User: What does the starting design look like against this target, a MerR family DNA-binding transcriptional regulator from Cryobacterium?

Target: MLIGEFAERTGLSQRTVRHYDEIHILQASGRSDSGYRLYAPADLDRARIIRSLRALSLTHPEIKDALTTLDLVDSDPDATVSTIRRDLAILISDIEARECSLREQVRVASGFVDLLRSL

Starting binder: MSESEELEERIESLLERIESALEMAENGDDLEDFLEAAAKVGRSVAKVYMRYKGLSNPSASLKDLFRKLAKQYVILVVALRAFIKRAEESQ

Computed backbone of the complex, before any changes:
Amino acid sequence: MLIGEFAERTGLSQRTVRHYDEIHILQASGRSDSGYRLYAPADLDRARIIRSLRALSLTHPEIKDALTTLDLVDSDPDATVSTIRRDLAILISDIEARECSLREQVRVASGFVDLLRSL
Amino acid sequence: MSESEELEERIESLLERIESALEMAENGDDLEDFLEAAAKVGRSVAKVYMRYKGLSNPSASLKDLFRKLAKQYVILVVALRAFIKRAEESQ
């Protein structure tokens, strides 16, 4: 499909679609005999991923890094999962530390509220 | 049911749980609920990975499901990093 139809189906502007091709986030799957960009059905799926990452407030460089990692999964899923498991262990440790800090903050706040209620 | 078929069902269940967790992130649900869901998913993915690595000859369908799981797990980890970054910026 050409850029006009692709932009309509993805809800992106044609300017955004061209920009994504230029920065290699979403490259056209091919070119017509006349040199126009051609997009395949699989490009719709990649655009959906990009929109989801944008909804999570990721920047274009962050999206590009995520897409590069996703592309590596197709070539070596085992190595990719192993790397992600290591990074996730660090992330889980950070989450657990943050939970502990938040629970302490709630405990302190609750104690202050109880004091105020004893008026 | 064979070990491979059981593992396929577990992967399909995990894919649904990842999608649910990502919807929590997109909808702006409570940060603590999203973090808990993501941590549970992460532990389950680790178990599935170890079982998958222990198979001598996984079927083509199981390989495809594992590849799909790996891609969705990347998205979940990226979402977690973004949420933690936003939480840090709000302090």
């Amino acid at each position: 499909m050409l850029i006009g139809e692709f932009a309509e189906r993805t809800g992106l502007s044609q300017r955004t679609v061209r920009h994504y091709d230029e920065i290699h986030i979403l490259q056209a799957s091919g070119r017509s005999d006349s040199g126009y960009r051609l997009y395949a059905p699989a490009d719709l799926d990649r655009a959906r991923i990009i929109r989801s990452l944008r909804a999570l407030s990721l920047t274009h460089p962050e999206i590009k890094d995520a897409l590069t990692t996703l592309d590596l999964v197709d070539s070596d899923p085992d190595a990719t999962v192993s790397t992600i498991r290591r990074d996730l262990a660090i992330l889980i440790s950070d989450i657990e530390a943050r939970e502990c800090s938040l629970r302490e903050q709630v405990r302190v706040a609750s104690g202050f509220v109880d004091l105020l209620r004893s008026l | 049911m064979s070990e491979s078929e059981e593992l396929e069902e577990r992967i399909e269940s995990l894919l649904e749980r990842i999608e649910s967790a990502l919807e929590m992130a997109e909808n702006g649900d409570d940060l603590e609920d999203f973090l808990e869901a993501a941590a549970k998913v992460g532990r389950s993915v680790a178990k599935v990975y170890m079982r998958y690595k222990g198979l001598s000859n996984p079927s083509a369908s199981l390989k495809d499901l594992f590849r799909k799981l790996a891609k969705q797990y990347v998205i979940l980890v990226v979402a977690l990093r973004a949420f933690i970054k936003r939480a840090e910026e709000s302090q």

Expert: It is a 91-residue helical minibinder. Its third helix supplies most contacts, lying against target L56, L70, V73, I84 and L91 and forming salt bridges with target E62, D74 and D87. All structures and binding outcomes here are computed, not measured. Each candidate is compared with the reference, the best design so far, initially this one.

User: Binder A25 grazes target L56, E26 hydrogen-bonds to target S52, and R81 pairs with target D87. What does A25P+E26Q+R81Q do?

Expert: It scores below the reference and has no reliable pose. Proline can disrupt a helix and glutamine cannot form a salt bridge, but the replacements are not separated.

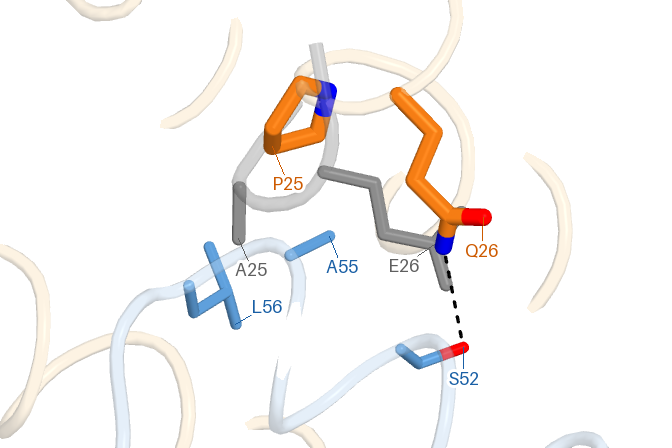
E26Q and A25P near target S52, A55 and L56, with old side chains gray, new ones orange and target residues blue. In every panel, a dashed line is a polar contact in that particular model; some don't hold up in repeat predictions, and the text doesn't count them.

User: What about V74F+L80M? Binder V74 rests against target T69, L70 and I84, and L80 against target L91.

Expert: The predicted effect is negative, and the placement becomes uncertain. Phenylalanine may crowd the valine's site, though methionine could also contribute.

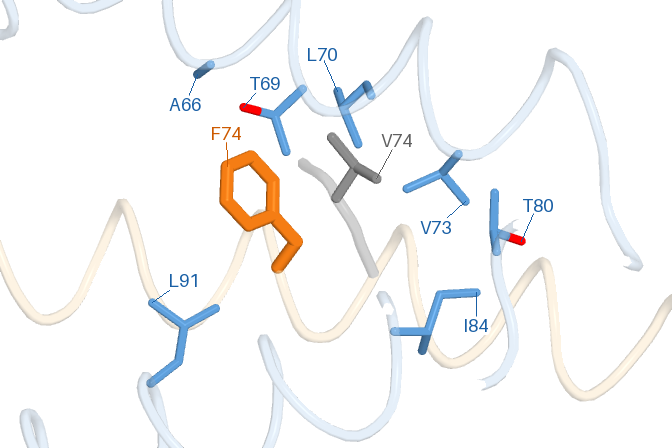
V74F with target A66, T69, L70, V73, T80, I84 and L91.

User: And A46W+V74D, changing that valine and an alanine that brushes target R85?

Expert: The pair is predicted to be harmful, with no dependable pose. Burying a charge beside target L70 and I84 could be costly, as could fitting in tryptophan.

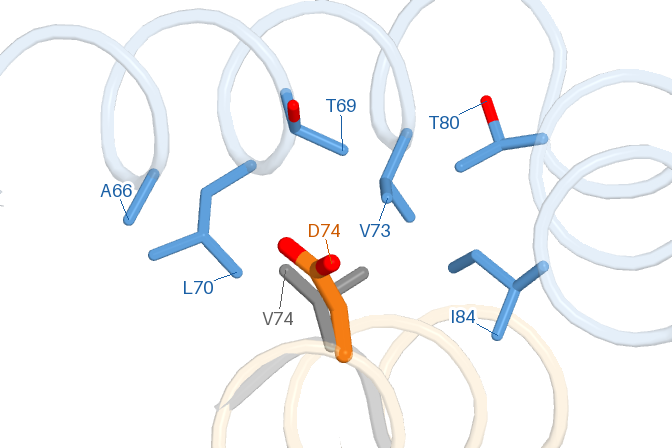
V74D overlaid on the earlier pose, with target A66, T69, L70, V73, T80 and I84.

User: Binder K53, on the second helix, only just reaches target D78. How does K53A fare?

Expert: It scores below the reference and cannot be placed with confidence. So faint a contact does not readily explain that.

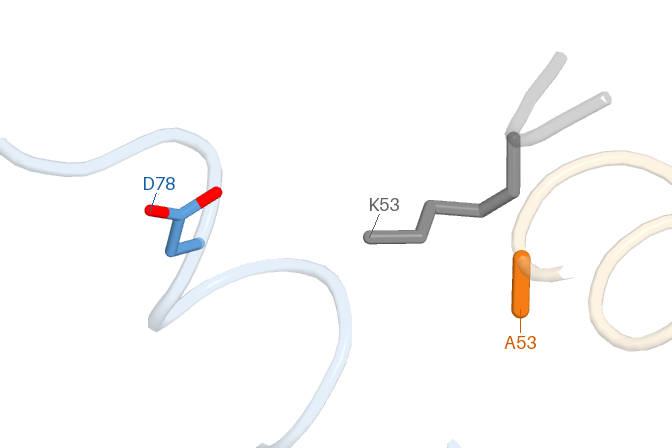
K53A beside target D78.

User: What if A25I+K53L enlarges the alanine near target L56 and replaces that lysine?

Expert: The predicted effect is negative, again without a trustworthy pose. Both original contacts are marginal, so the cause is unclear.

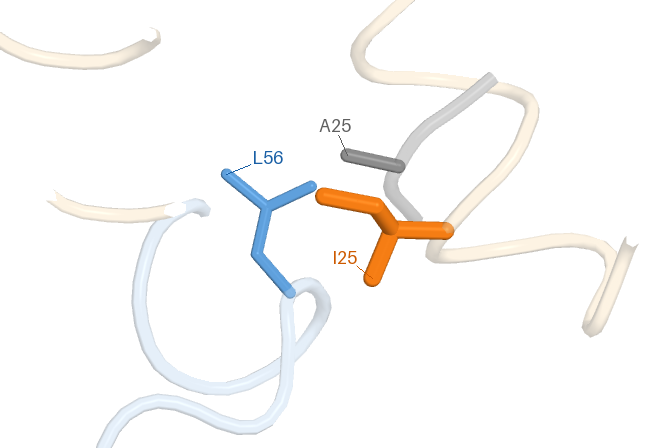
A25I beside target L56.

User: How about E26Q+I75T+A79L? Binder E26 bonds to target S52, while I75 and A79 lean on target L70 and L56.

Expert: This candidate scores below the reference, its placement unresolved. Threonine offers less hydrophobic surface and leucine needs more room, but none of the replacements can be singled out.

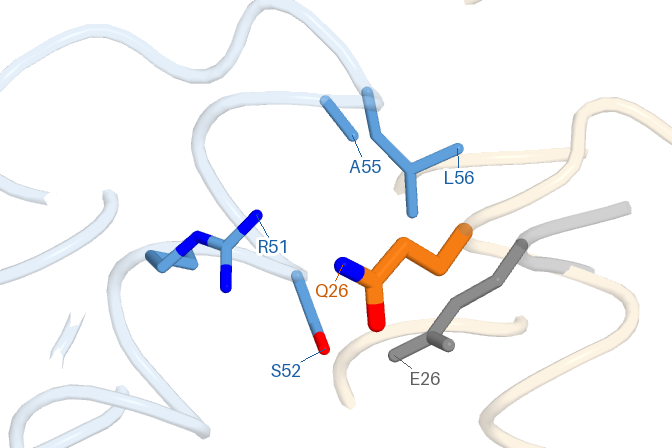
E26Q with target R51, S52, A55 and L56.

User: Binder F66 lies against target P77 and V81. What happens with F66I?

Expert: It is predicted to be harmful, and no convincing pose emerges. A branched side chain probably cannot cover this patch as the flat ring does.

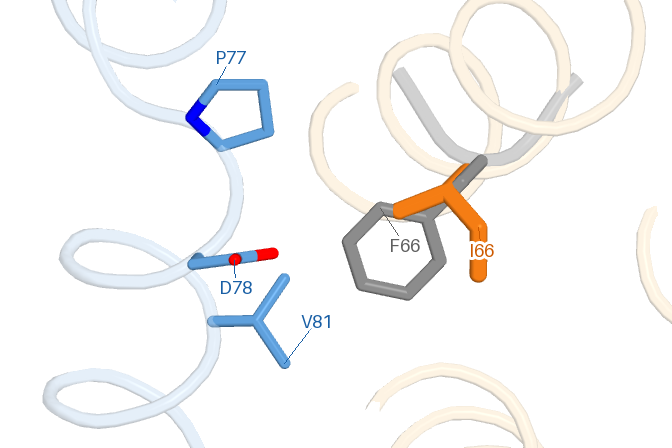
F66I overlaid on the earlier pose, with target P77, D78 and V81.

User: Binder Y49 contacts target D78, V81 and R85, and V78 contacts target L58 and A66. What does Y49N+V78A give?

Expert: It scores far above the reference and takes its place. N49 keeps contact with target V81, while A78 only skims its neighbors. Binder I75 now reaches target L53, and R86 forms a salt bridge with target E62. Smaller side chains may let the helices settle better, though either replacement could be responsible.

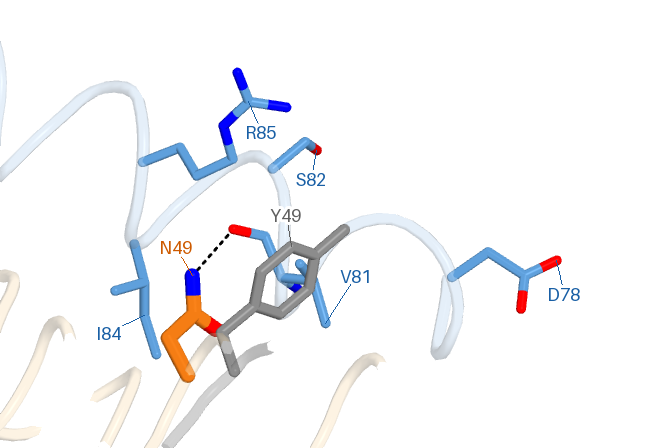
Y49N with target D78, V81, S82, I84 and R85.

User: In this reference, binder R67 and K71 both pair with target D74, K71 also touches target L70 and V73, and I84 has no steady partner. What about R67M+K71E+I84H?

Expert: The predicted effect is negative. M67 lies against target V73, D74 and P77, and H84 against target L91, D94 and I95, while binder A79 loses target L56. Both salt bridges to D74 vanish and E71 puts a like charge beside it, which plausibly outweighs the added packing.

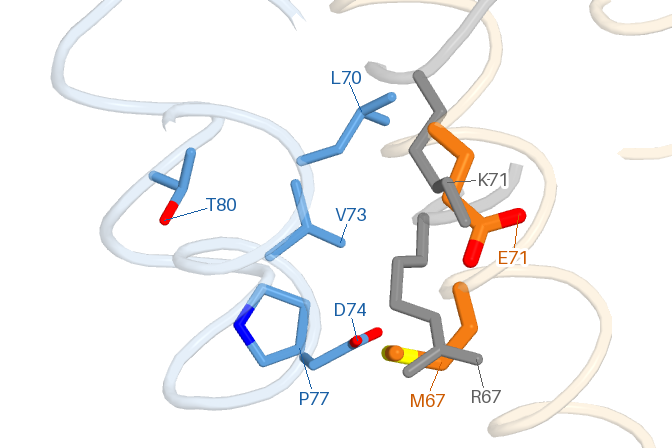
R67M and K71E with target L70, V73, D74, P77 and T80.

User: What does R86Y do to the arginine paired with target E62?

Expert: That replacement is predicted to be harmful. Tyrosine finds no lasting partner, so the lost charge pair is the likely cause.

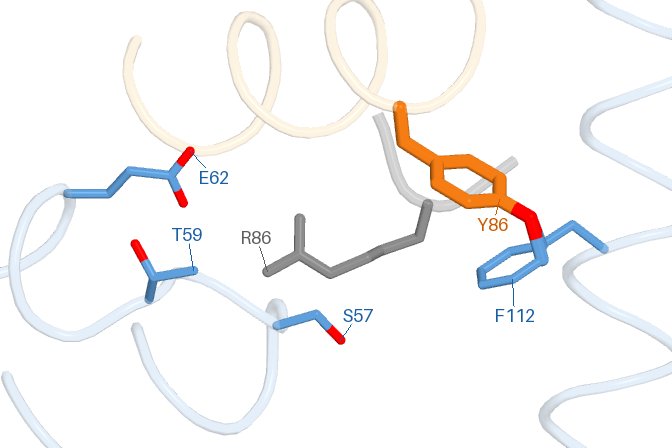
R86Y with target S57, T59, E62 and F112.

User: Binder K53 currently has no stable target contact. How does K53F compare?

Expert: It scores far below the reference. F53 meets target V81, the binder shifts, and its N49 loses that same valine. The ring seems to compete for a spot already occupied.

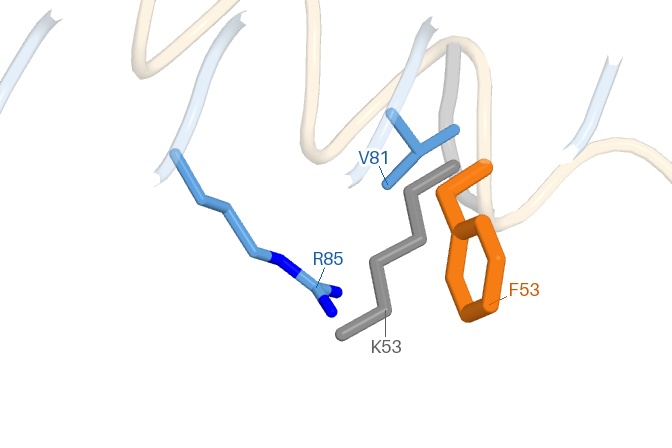
K53F with target V81 and R85.

User: And Y73F, where the binder's tyrosine rests on target L88?

Expert: The predicted effect is strongly positive, making this the reference. F73 contacts target D87, L88 and L91. Binder A46 gains target L88, V77 gains target I90, and E32 pairs with target R98. Only a hydroxyl is removed, suggesting that this largely hydrophobic patch accommodates a plain ring better.

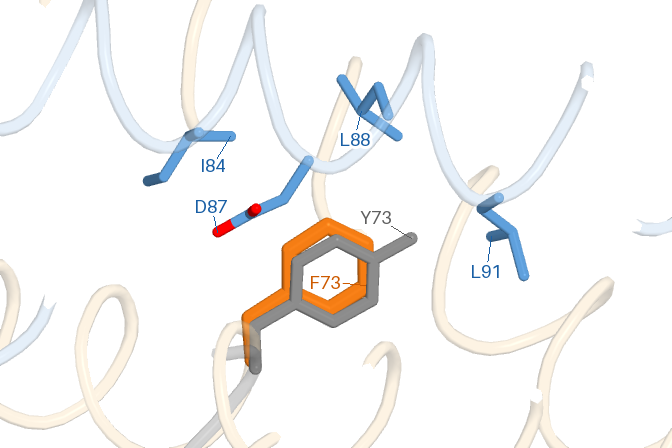
Y73F with target I84, D87, L88 and L91.

User: Binder K53 now touches target V81 near the like-charged R85, I75 touches target L53, and A78 grazes target L58. What comes of K53R+I75A+A78D?

Expert: It is predicted to be very harmful, leaving no credible pose. Arginine keeps the positive charge near R85, alanine gives up packing, and aspartate brings charge toward a leucine. Any of these might matter.

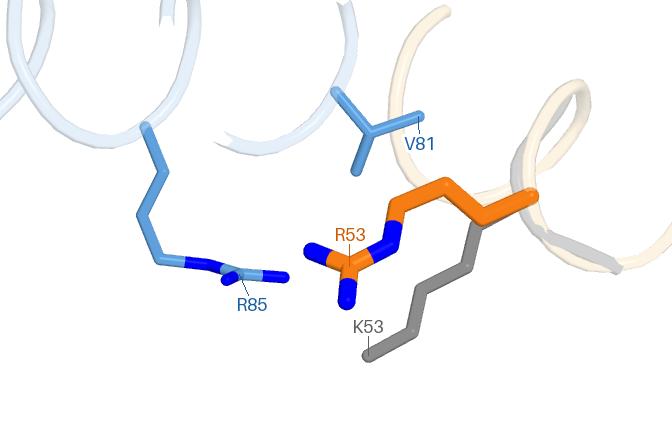
K53R overlaid on the earlier pose, with target V81 and R85.

User: What about E32D+V45T? Binder E32 pairs with target R98, and V45 lightly brushes target I84.

Expert: Together they are predicted to be harmless but bring no gain, so the reference stays. D32 keeps the salt bridge and T45 settles against target I84, while binder I84 and E88 lose target R98. These changes may offset each other.

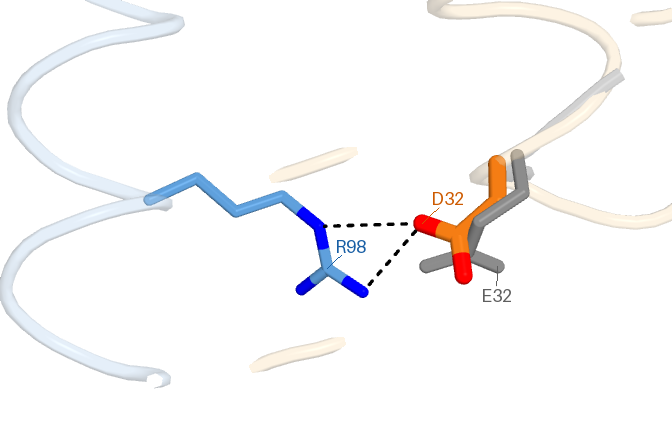
E32D beside target R98.

User: How does K53A fare on this reference, with the lysine against target V81 and near R85?

Expert: It scores about level and is not carried forward. Alanine still touches V81, and relief of charge repulsion brings no evident benefit. Since the same replacement is predicted to harm the starting design, its effect appears to depend on the surrounding interface.

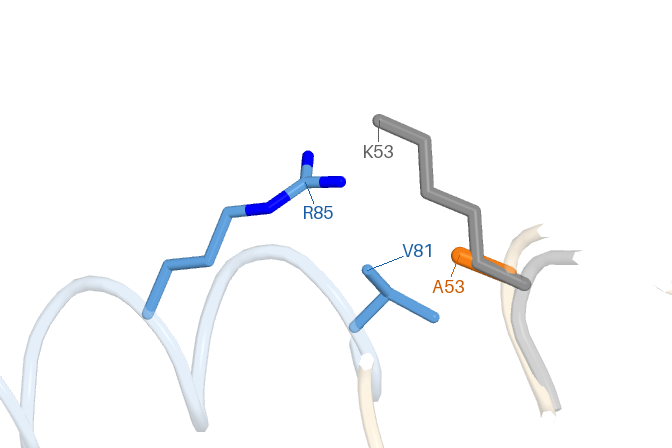
K53A with target V81 and R85.

User: Binder A39 just reaches target I95, A79 touches target L56, and I84 touches target D94 and R98. What does A39R+A79V+I84V do?

Expert: It is predicted to be helpful and becomes the reference. R39 lies along target I95 and pairs with target E99, V79 keeps target L56, and V84 makes only glancing contact. Binder E26, L35 and L80 gain target L56, R98 and L91 respectively, while L22 loses target L56, E26 loses A55 and I75 loses L53. The new salt bridge may contribute, but it is not tested alone.

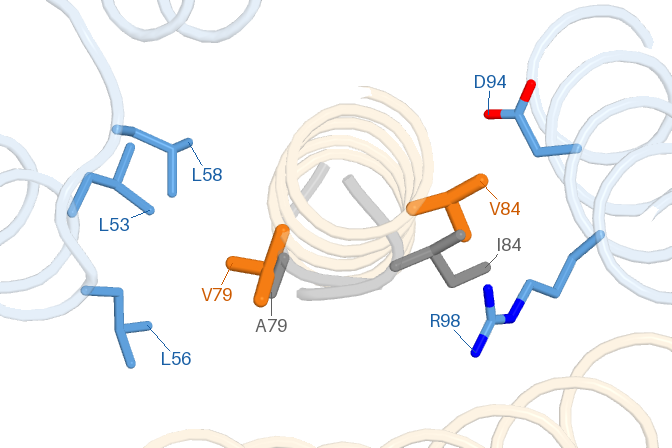
A79V and I84V with target L53, L56, L58, D94 and R98.

User: Which design is best overall?

Expert: This last one, carrying A39R+Y49N+Y73F+V78A+A79V+I84V. It scores far above the start, with a confidently predicted interface.

Final binder: MSESEELEERIESLLERIESALEMAENGDDLEDFLEAARKVGRSVAKVNMRYKGLSNPSASLKDLFRKLAKQFVILVAVLRAFVKRAEESQ

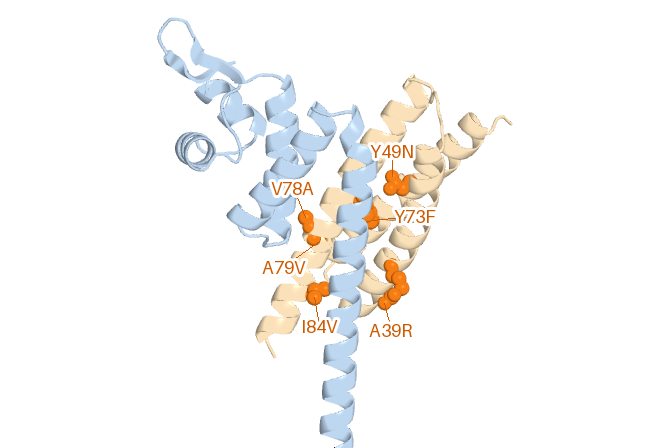
The final complex, with the target pale blue, the binder pale orange and side chains that differ from the start as orange spheres.

User: What does this target want from a binder?

Expert: The predictions favor a hydrophobic center with complementary charges around it. Binder F73 supplies a hydroxyl-free ring against target L88 and L91, and F66 supplies another over target V81 and I84. Aliphatic V74, V79 and L80 cover target L70, L56 and L91 respectively. Smaller side chains at binder 49 and 78 are favored as a pair.

Around that center, binder R39, K71 and R81 offer positive charges to target E99, D74 and D94, while acidic E32 and E88 meet target R98.

The predictions argue against phenylalanine at binder 53, isoleucine at 66 and, on an intermediate design, tyrosine in place of R86. More tentatively, because these replacements come in combinations, they disfavor an acid facing target D74, aspartate at binder 74 or 78, and a large ring at binder 74.